A binder at this site had to satisfy mixed chemistry: a pocket where hydrophobic side chains lay beside aspartates, neighbouring loops bearing arginines, and a surface where nonpolar patches alternated with hydrogen-bonding groups. The target was 2-amino-4-hydroxy-6-hydroxymethyldihydropteridine pyrophosphokinase from Bacteroidales, an enzyme of folate synthesis.

Target sequence: MQVVTILGSNSGNKRQLITEAIRILSSTEQWVMASSFYETAPWGFECDENFLNQVVVFQTRLSAFDFLQRCLETEKRLGRIRLAGGPRYSSRPIDIDLLFYDSVILNTPDLILPHPRMQERNFVLTPLAEILPDFVHPVFQKTIATLLQECPDKLEARKLPDQSCF

The starting design was a 63-residue minibinder with an N-terminal loop and two helices: FSNERPPTMEDDIRLFILYMREYIRMIIRAIRNGSSRAEIRQIIRQMLDYIRRFLREIREHFQ

A model of the two together, with the target as the first chain:
């Protein structure tokens, strides 16, 4: 089963946190491909830092629920490192969201697939279209490229340069 | 998505209308294409599950 994820961070060493999350997930699930990093402005005035996002595709034998559990464990592990001696409302340094699990449609309290708001967010569609432009959304029956073209979001996602371009 | 503000009730209603339209289209297409009764029932189940979730989200806005 192909699982499409988006990883995000807005605090600390954002690239390193996302990279470490990928390392943890890749230890048990087959890494397939990843987008560039993309940067977006924060949605409110409570945060001083931009959000950094990357779309990553894995191959898994886990169910969608078991894969989600691995993602939650990874978030907690990386947040636990940051939460040692931290304040009561410590930010989660990394978020891992599922966008697709093949073409499965689920609407459960614990897991909704495809992610219900992705079609309206540049920070999701822009990196996703970089690596999977021709993938067909199972509900909207449109390619990711078409969803990006039609996206009403005004907040642009800026592609960051790849430091390993050599 | 943690890098977004929480959805408003207006956001939830707009999304509901969008998805209901798409689920109805899926049902109509499945009927036209002669899909099995089981396939059509599964699409209807996903639509009904979405409706139940939407009603919960609306109640939360009034709490």
């Amino acid at each position: 089963m192909q699982v499409v994820t988006i990883l995000g961070s807005n605090s600390g060493n954002k690239r390193q946190l996302i990279t470490e999350a990928i390392r943890i997930l890749s230890s048990t699930e087959q890494w397939v491909m990843a987008s560039s990093f993309y940067e977006t402005a924060p949605w409110g005035f409570e945060c001083d830092e931009n959000f950094l996002n990357q779309v990553v595709v894995f191959q898994t034998r886990l169910s969608a629920f078991d894969f989600l559990q691995r993602c939650l464990e990874t978030e907690k592990r990386l947040g636990r490192i940051r939460l040692a001696g931290g304040p009561r409302y410590s930010s989660r340094p990394i978020d891992i969201d599922l966008l697709f699990y093949d073409s499965v449609i689920l609407n459960t309290p614990d897991l909704i697939l495809p992610h219900p708001r992705m079609q309206e967010r540049n920070f999701v569609l822009t990196p996703l279209a970089e690596i999977l432009p021709d993938f067909v959304h199972p509900v909207f029956q449109k390619t990711i490229a078409t969803l990006l073209q039609e996206c009403p979001d005004k907040l642009e996602a800026r592609k960051l340069p790849d430091q390993s371009c050599f | 998505f943690s890098n977004e503000r929480p959805p408003t009730m207006e956001d939830d209603i707009r999304l509901f209308i969008l998805y209901m339209r798409e689920y109805i289209r899926m049902i109509i297409r499945a009927i036209r294409n002669g899909s099995s009764r089981a396939e059509i029932r599964q699409i209807i189940r996903q639509m009904l599950d979405y409706i139940r979730r939407f009603l919960r989200e609306i109640r939360e806005h009034f709490q």

Both the structures and the effects of each sequence change were inferred by computation, not measured. Each round began from the current lead, initially the starting design.

## Round 1: Leu18, Tyr19 and Gln42

Leu18 to Lys, Tyr19 to Gln and Gln42 to Lys amounted to a large predicted setback. On helix 1, Leu18 and Tyr19 had covered target Phe140, and Tyr19 had hydrogen-bonded to the backbone of target Pro116. Gln42, on helix 2, had no steady partner. The variant could not be placed reliably, so blaming lost hydrophobic packing was only an inference.

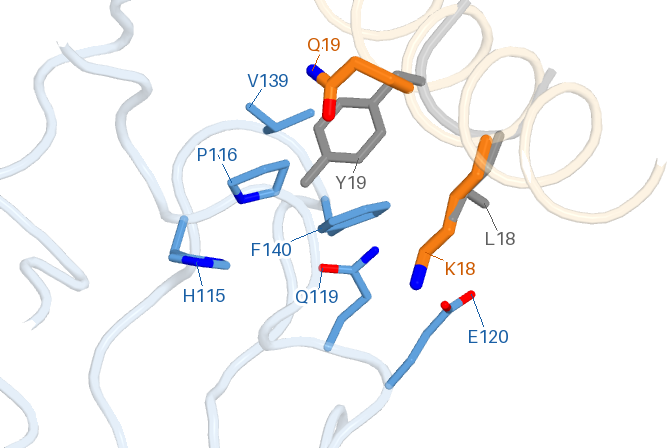
Tyr19 to Gln and Leu18 to Lys overlaid on the earlier pose near target Pro116 and Phe140, with old side chains gray, new ones orange and target residues blue. Only one of the repeated predictions is pictured each time, with dashes for its possible hydrogen bonds; the discussion ignores those that don't recur across predictions.

## Round 2: Ser2 and Glu4

The binder was altered by Ser2 to Phe and Glu4 to Tyr, and its predicted grip loosened sharply. These loop residues had supplied a hydrogen bond to target Asp95 and salt bridges to target Arg117 and Arg121, respectively. Bulky rings may have fitted poorly there, but no trustworthy complex emerged.

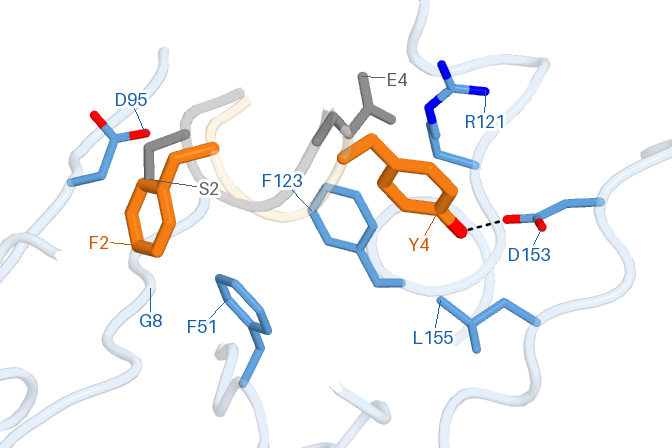
Ser2 to Phe and Glu4 to Tyr near target Asp95, Arg121 and Phe123.

## Round 3: Phe1, Ser2 and Arg56

Set against the current lead, the variant with Phe1 to His, Ser2 to Asp and Arg56 to Tyr was far inferior in predicted binding. Phe1 had nestled among target Leu99, Met118, Phe123 and Val124, while Arg56 on helix 2 had touched target Pro109. A more polar ring or a carboxylate beside target Asp95 could have been responsible, though the binding mode was unresolved.

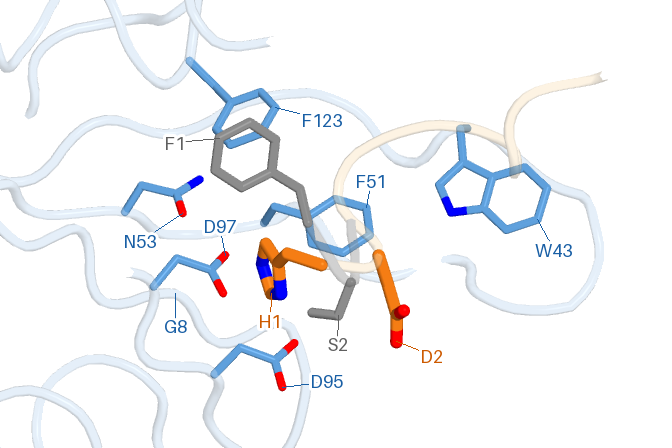
Phe1 to His and Ser2 to Asp near target Asp95, Asp97 and Phe123.

## Round 4: Leu15

The computed verdict on Leu15 to Met was greatly reduced binding. Leu15, on helix 1, had rested against target Pro116. Methionine was similarly nonpolar, though more flexible, yet the variant found no convincing placement. The contacts did not explain so large an effect.

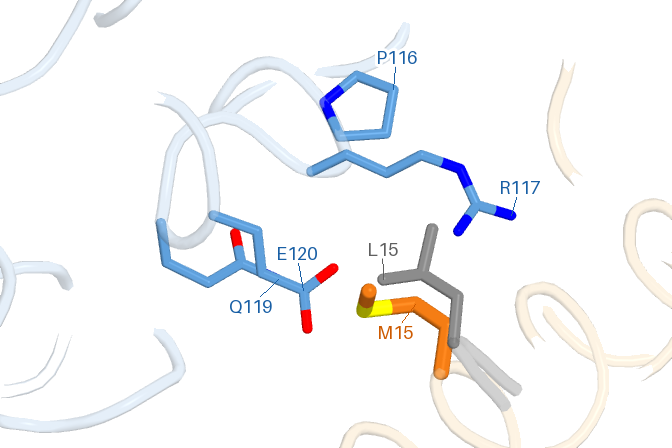
Leu15 to Met near target Pro116 and Arg117.

## Round 5: Glu4

With Glu4 to Ser, the modelled association seemed to deteriorate severely. A short, neutral side chain could not retain the salt bridges to target Arg117 and Arg121. The binder's position became uncertain, suggesting that the starting sequence relied on that attraction.

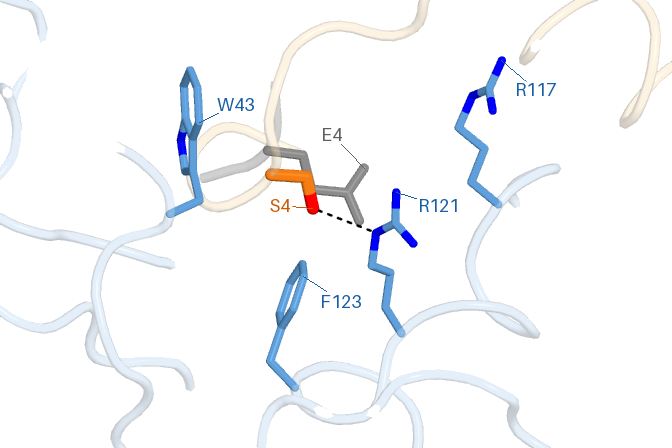
Glu4 to Ser near target Arg117 and Arg121.

## Round 6: Pro7

Next came Pro7 to Glu, and predicted affinity worsened greatly. Pro7 had only grazed target Arg117, so direct contact hardly explained the loss of a well-defined complex. Its ring may have helped by restricting the loop's backbone.

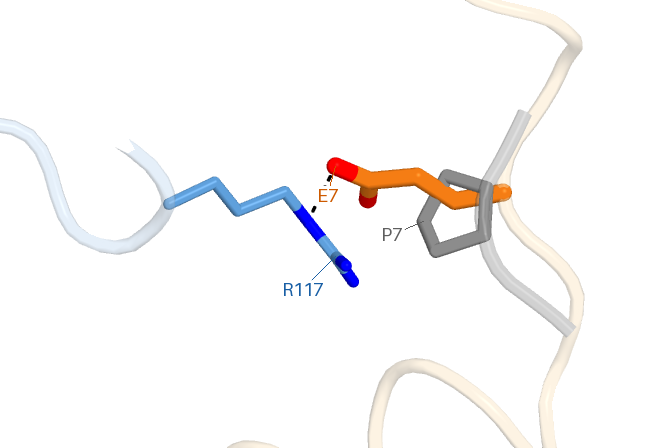
Pro7 to Glu beside target Arg117.

## Round 7: Asn3

Asn3 to Leu was, in summary, a large predicted setback. This loop asparagine had touched target Phe51 and Phe123 and hydrogen-bonded to target Asn53. Leucine could not make that bond, which perhaps mattered in this background, but no dependable structure was available to check.

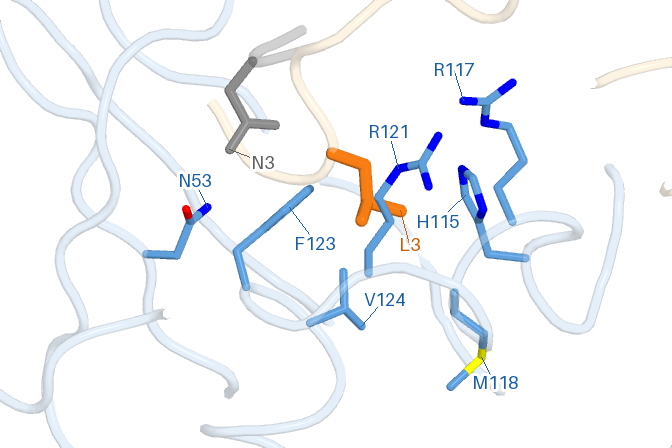
Asn3 to Leu overlaid on the earlier pose, with target Asn53 and Phe123.

## Round 8: Phe1

Changing Phe1 to Tyr loosened the binder's predicted grip. The ring stayed in the pocket and hydrogen-bonded to target His115, but no longer met target Asp97 or Met118. Elsewhere, binder Tyr19 lost its bond to target Pro116. Accommodating the hydroxyl apparently shifted the interface, so an added hydrogen bond brought no net gain.

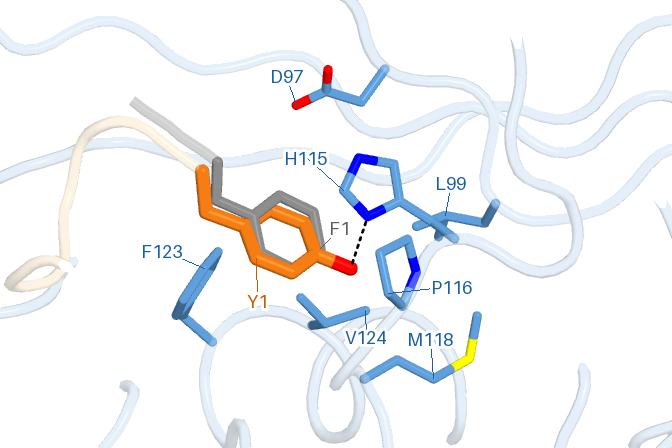
Phe1 to Tyr among target Leu99, His115 and Phe123.

## Round 9: Arg5 and Arg14

Compared with the current lead, Arg5 to Gly with Arg14 to His gave far inferior predicted binding. Arg5 in the loop had lain against target Trp43, and Arg14 on helix 1 had paired with target Glu120. Glycine removed a side chain and histidine most of a charge. Either could have mattered, and the complex was too uncertain to interpret.

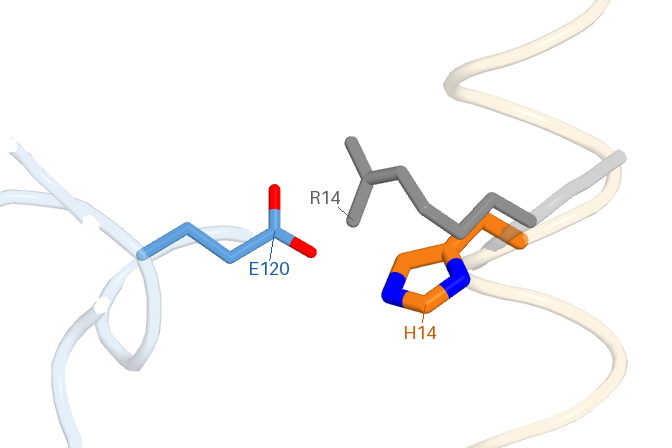
Arg14 to His beside target Glu120.

## Round 10: Ser2

The verdict on Ser2 to Asn was essentially unchanged predicted binding. Asparagine still touched target Asp95 but lacked serine's hydrogen bond, suggesting that a small polar residue could serve here without it. The lead kept Ser2.

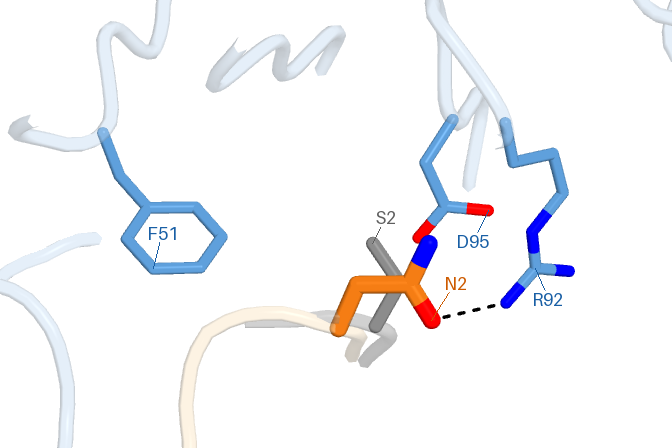
Ser2 to Asn near target Phe51 and Asp95.

## Round 11: Glu4 and Leu15

With Glu4 to Asp and Leu15 to Ala, the modelled association seemed to weaken. Asp4 kept the salt bridge to target Arg121 but not to Arg117, Ala15 lost touch with target Pro116, and binder Tyr19 lost its bond to that proline's backbone. Shorter reach at either position was a plausible cause.

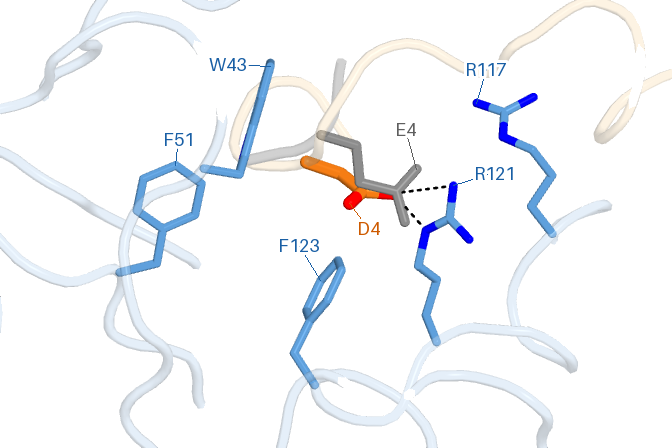
Glu4 to Asp near target Arg117, Arg121 and Phe123.

## Round 12: Asp49

Asp49 to Gly followed, and predicted affinity improved. Asp49 on helix 2 had leaned on target Asn107, which glycine scarcely reached, and binder Leu15 moved from target Pro116 to Arg117. Glycine usually destabilizes helices, but removing the side chain may have let the binder settle differently. The contacts gave no clear explanation. This variant became the current lead.

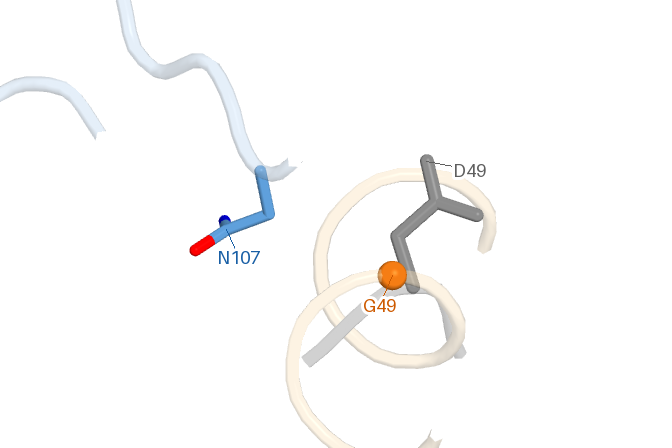
Asp49 to Gly beside target Asn107.

## Round 13: Glu4, Leu15 and Arg53

Glu4 to Ser, Leu15 to Met and Arg53 to Tyr added up to a predicted improvement, and all were carried forward. Ser4 gave up the salt bridges but made a backbone hydrogen bond to target Trp43, while Met15 kept contact with target Arg117. On helix 2, Tyr53 retained packing against target Ile112, reached Pro116 and removed a positive charge near Arg117.

Ser4 and Met15 had each fared very badly alone in the starting design. Relief of repulsion, or the inherited Gly49, may have changed their setting, but no single mutation could be credited.

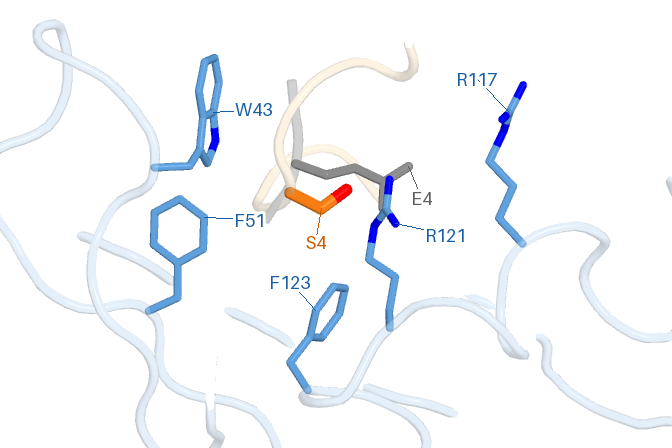
Glu4 to Ser near target Trp43, Arg121 and Phe123.

## Round 14: Tyr19

The binder was altered by Tyr19 to Phe, which greatly loosened its predicted grip. The ring still covered target Val139 and Phe140, but the hydrogen bonds to target Gln119 and the Pro116 backbone vanished. Binder Tyr23 also lost target Ile105 and Asn107. The hydroxyl probably helped to position helix 1.

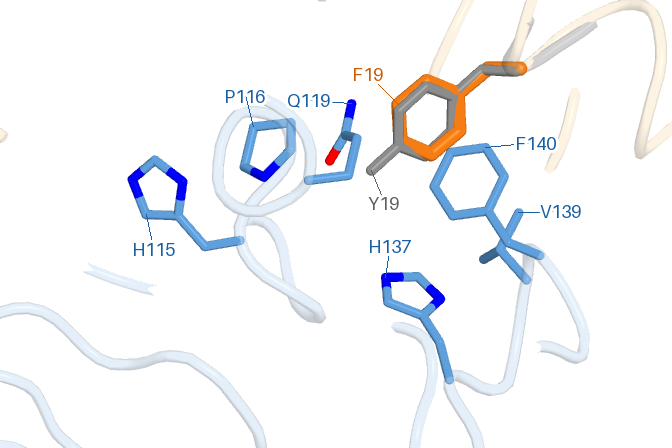
Tyr19 to Phe near target Pro116, Gln119 and Phe140.

## Round 15: Met15 and Glu22

Against the current lead, Met15 to Leu with Glu22 to Ala was inferior in computed binding. Leu15 kept target Arg117 and added Glu120, whereas Ala22 on helix 1 lost target Val139. Binder Tyr23 again left target Ile105 and Asn107. Glutamate's methylenes may have supplied useful packing, though the mutations were not separated.

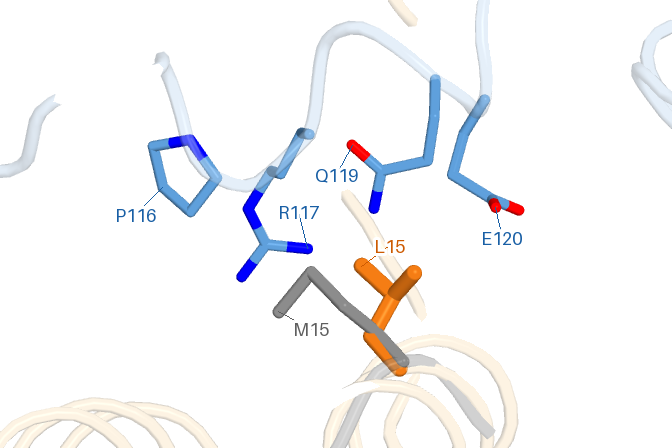
Met15 to Leu near target Arg117 and Glu120.

## Round 16: Arg5 and Met15

The computed verdict on Arg5 to Asp with Met15 to Asn was reduced binding. Asp5 still touched target Trp43 and removed a like charge near target Arg121. Asn15 hydrogen-bonded to target Gln119 and the Pro116 backbone, while binder Tyr19 lost its own bond to that backbone. The new amide may have competed with the tyrosine.

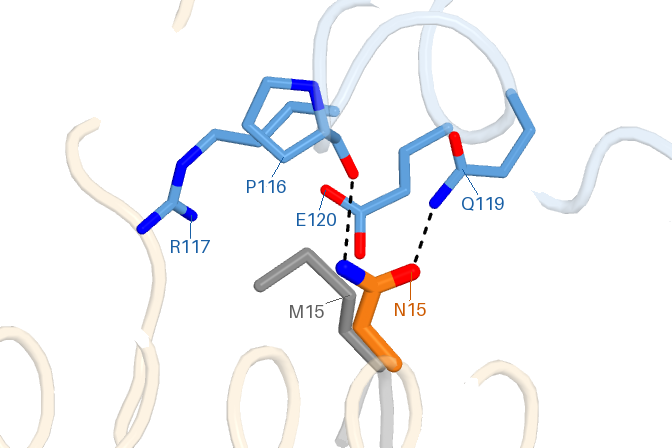
Met15 to Asn near target Pro116 and Gln119.

## Round 17: Phe1 and Tyr53

With Phe1 to Ser and Tyr53 to Gln, the modelled association seemed to deteriorate drastically. One ring had filled the pocket around target Leu99 and Phe123, and the other had covered target Ile112 and Pro116. Smaller polar residues presumably could not replace that packing, and no credible bound arrangement remained.

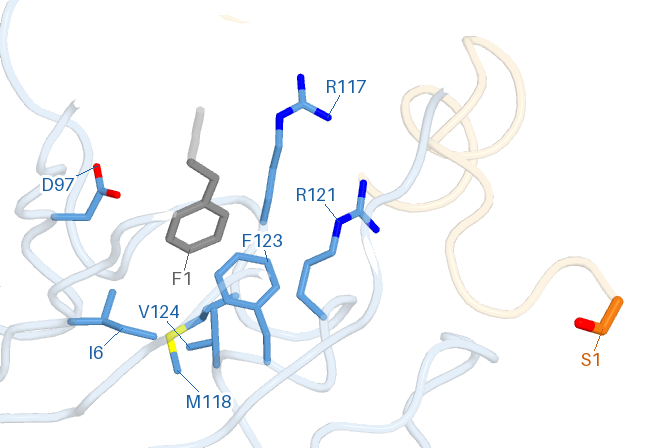
Phe1 to Ser overlaid on the earlier pose, with target Met118, Phe123 and Val124.

## Round 18: Asn3 and Tyr50

Asn3 to Leu came with Tyr50 to Phe, and predicted affinity improved, making this the current lead. Leu3 gave up the bond to target Asn53, kept Phe51 and spread onto Ser9, Asn10, Pro93 and Asp95. The backbones of binder Phe1 and Ser2 gained hydrogen bonds to target Asp95. On helix 2, Phe50 settled against target Asn107, Ile112 and Pro116, where tyrosine had made only glancing contact.

Closer nonpolar packing plausibly helped. Since Leu3 alone had been a large setback in round 7, its value apparently depended on Phe50 or the earlier changes.

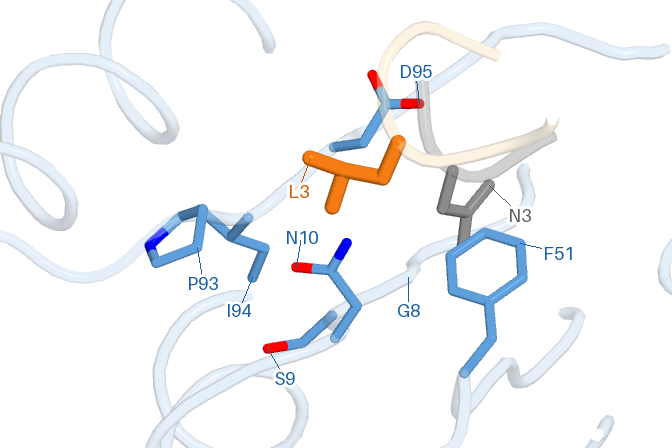
Asn3 to Leu among target Ser9, Asn10, Phe51, Pro93 and Asp95.

## Round 19: Asp12 and Glu22

Asp12 to Tyr with Glu22 to Met amounted to a large predicted setback, and the lead stood. On helix 1, Asp12 had formed a salt bridge with target Arg117, and Glu22 had lain against target Val139 and Phe140. Losing the charge pair was one possible cause, but the variant's placement was too doubtful to say.

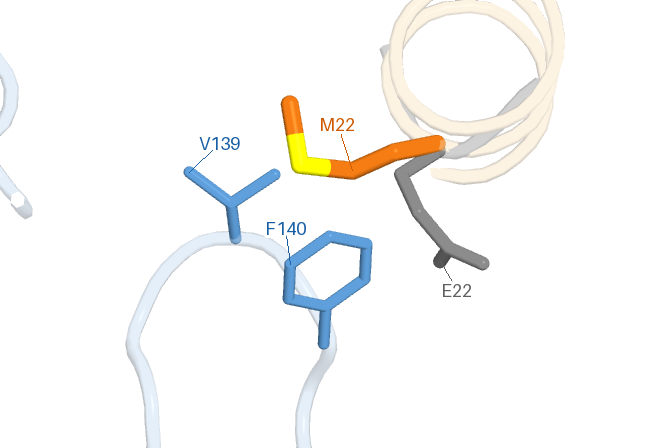
Glu22 to Met overlaid on the earlier pose beside target Val139 and Phe140.

## What this target wanted

The best design came from round 18 and was predicted to bind far better than the start: FSLSRPPTMEDDIRMFILYMREYIRMIIRAIRNGSSRAEIRQIIRQMLGFIRYFLREIREHFQ

It carried Asn3 to Leu, Glu4 to Ser, Leu15 to Met, Asp49 to Gly, Tyr50 to Phe and Arg53 to Tyr.

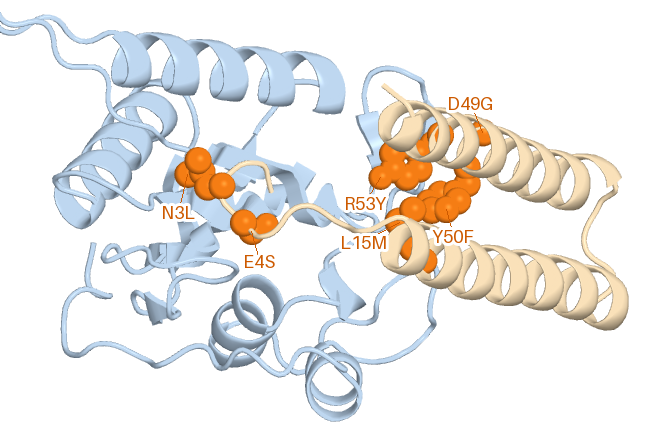
The final complex, with the target pale blue, the binder pale orange and side chains that differ from the start as orange spheres.

In the binder's loop, the predictions favored phenylalanine at position 1 to fill the pocket, a small polar residue at 2 beside target Asp95, and proline at 7. On helix 1 they favored Tyr19, with its ring against target Val139 and Phe140 and its hydroxyl bonded to the target Pro116 backbone. Every variant seen to lose that bond fared worse. Binder Asp12 and Arg14 complemented target Arg117 and Glu120, while Arg5 and Glu22 supplied packing, although none was tested alone.

On helix 2, the predictions favored glycine at 49 and, within combined changes, aromatic rings at 50 and 53 over target Ile112 and Pro116. Binder Leu3, Ser4 and Met15 were favored only in combination, and each was damaging alone in the starting design. The predictions argued against making Phe1 more polar or removing the Tyr19 hydroxyl and, less directly, against bulky or acidic residues at position 2 and short or polar ones at 15.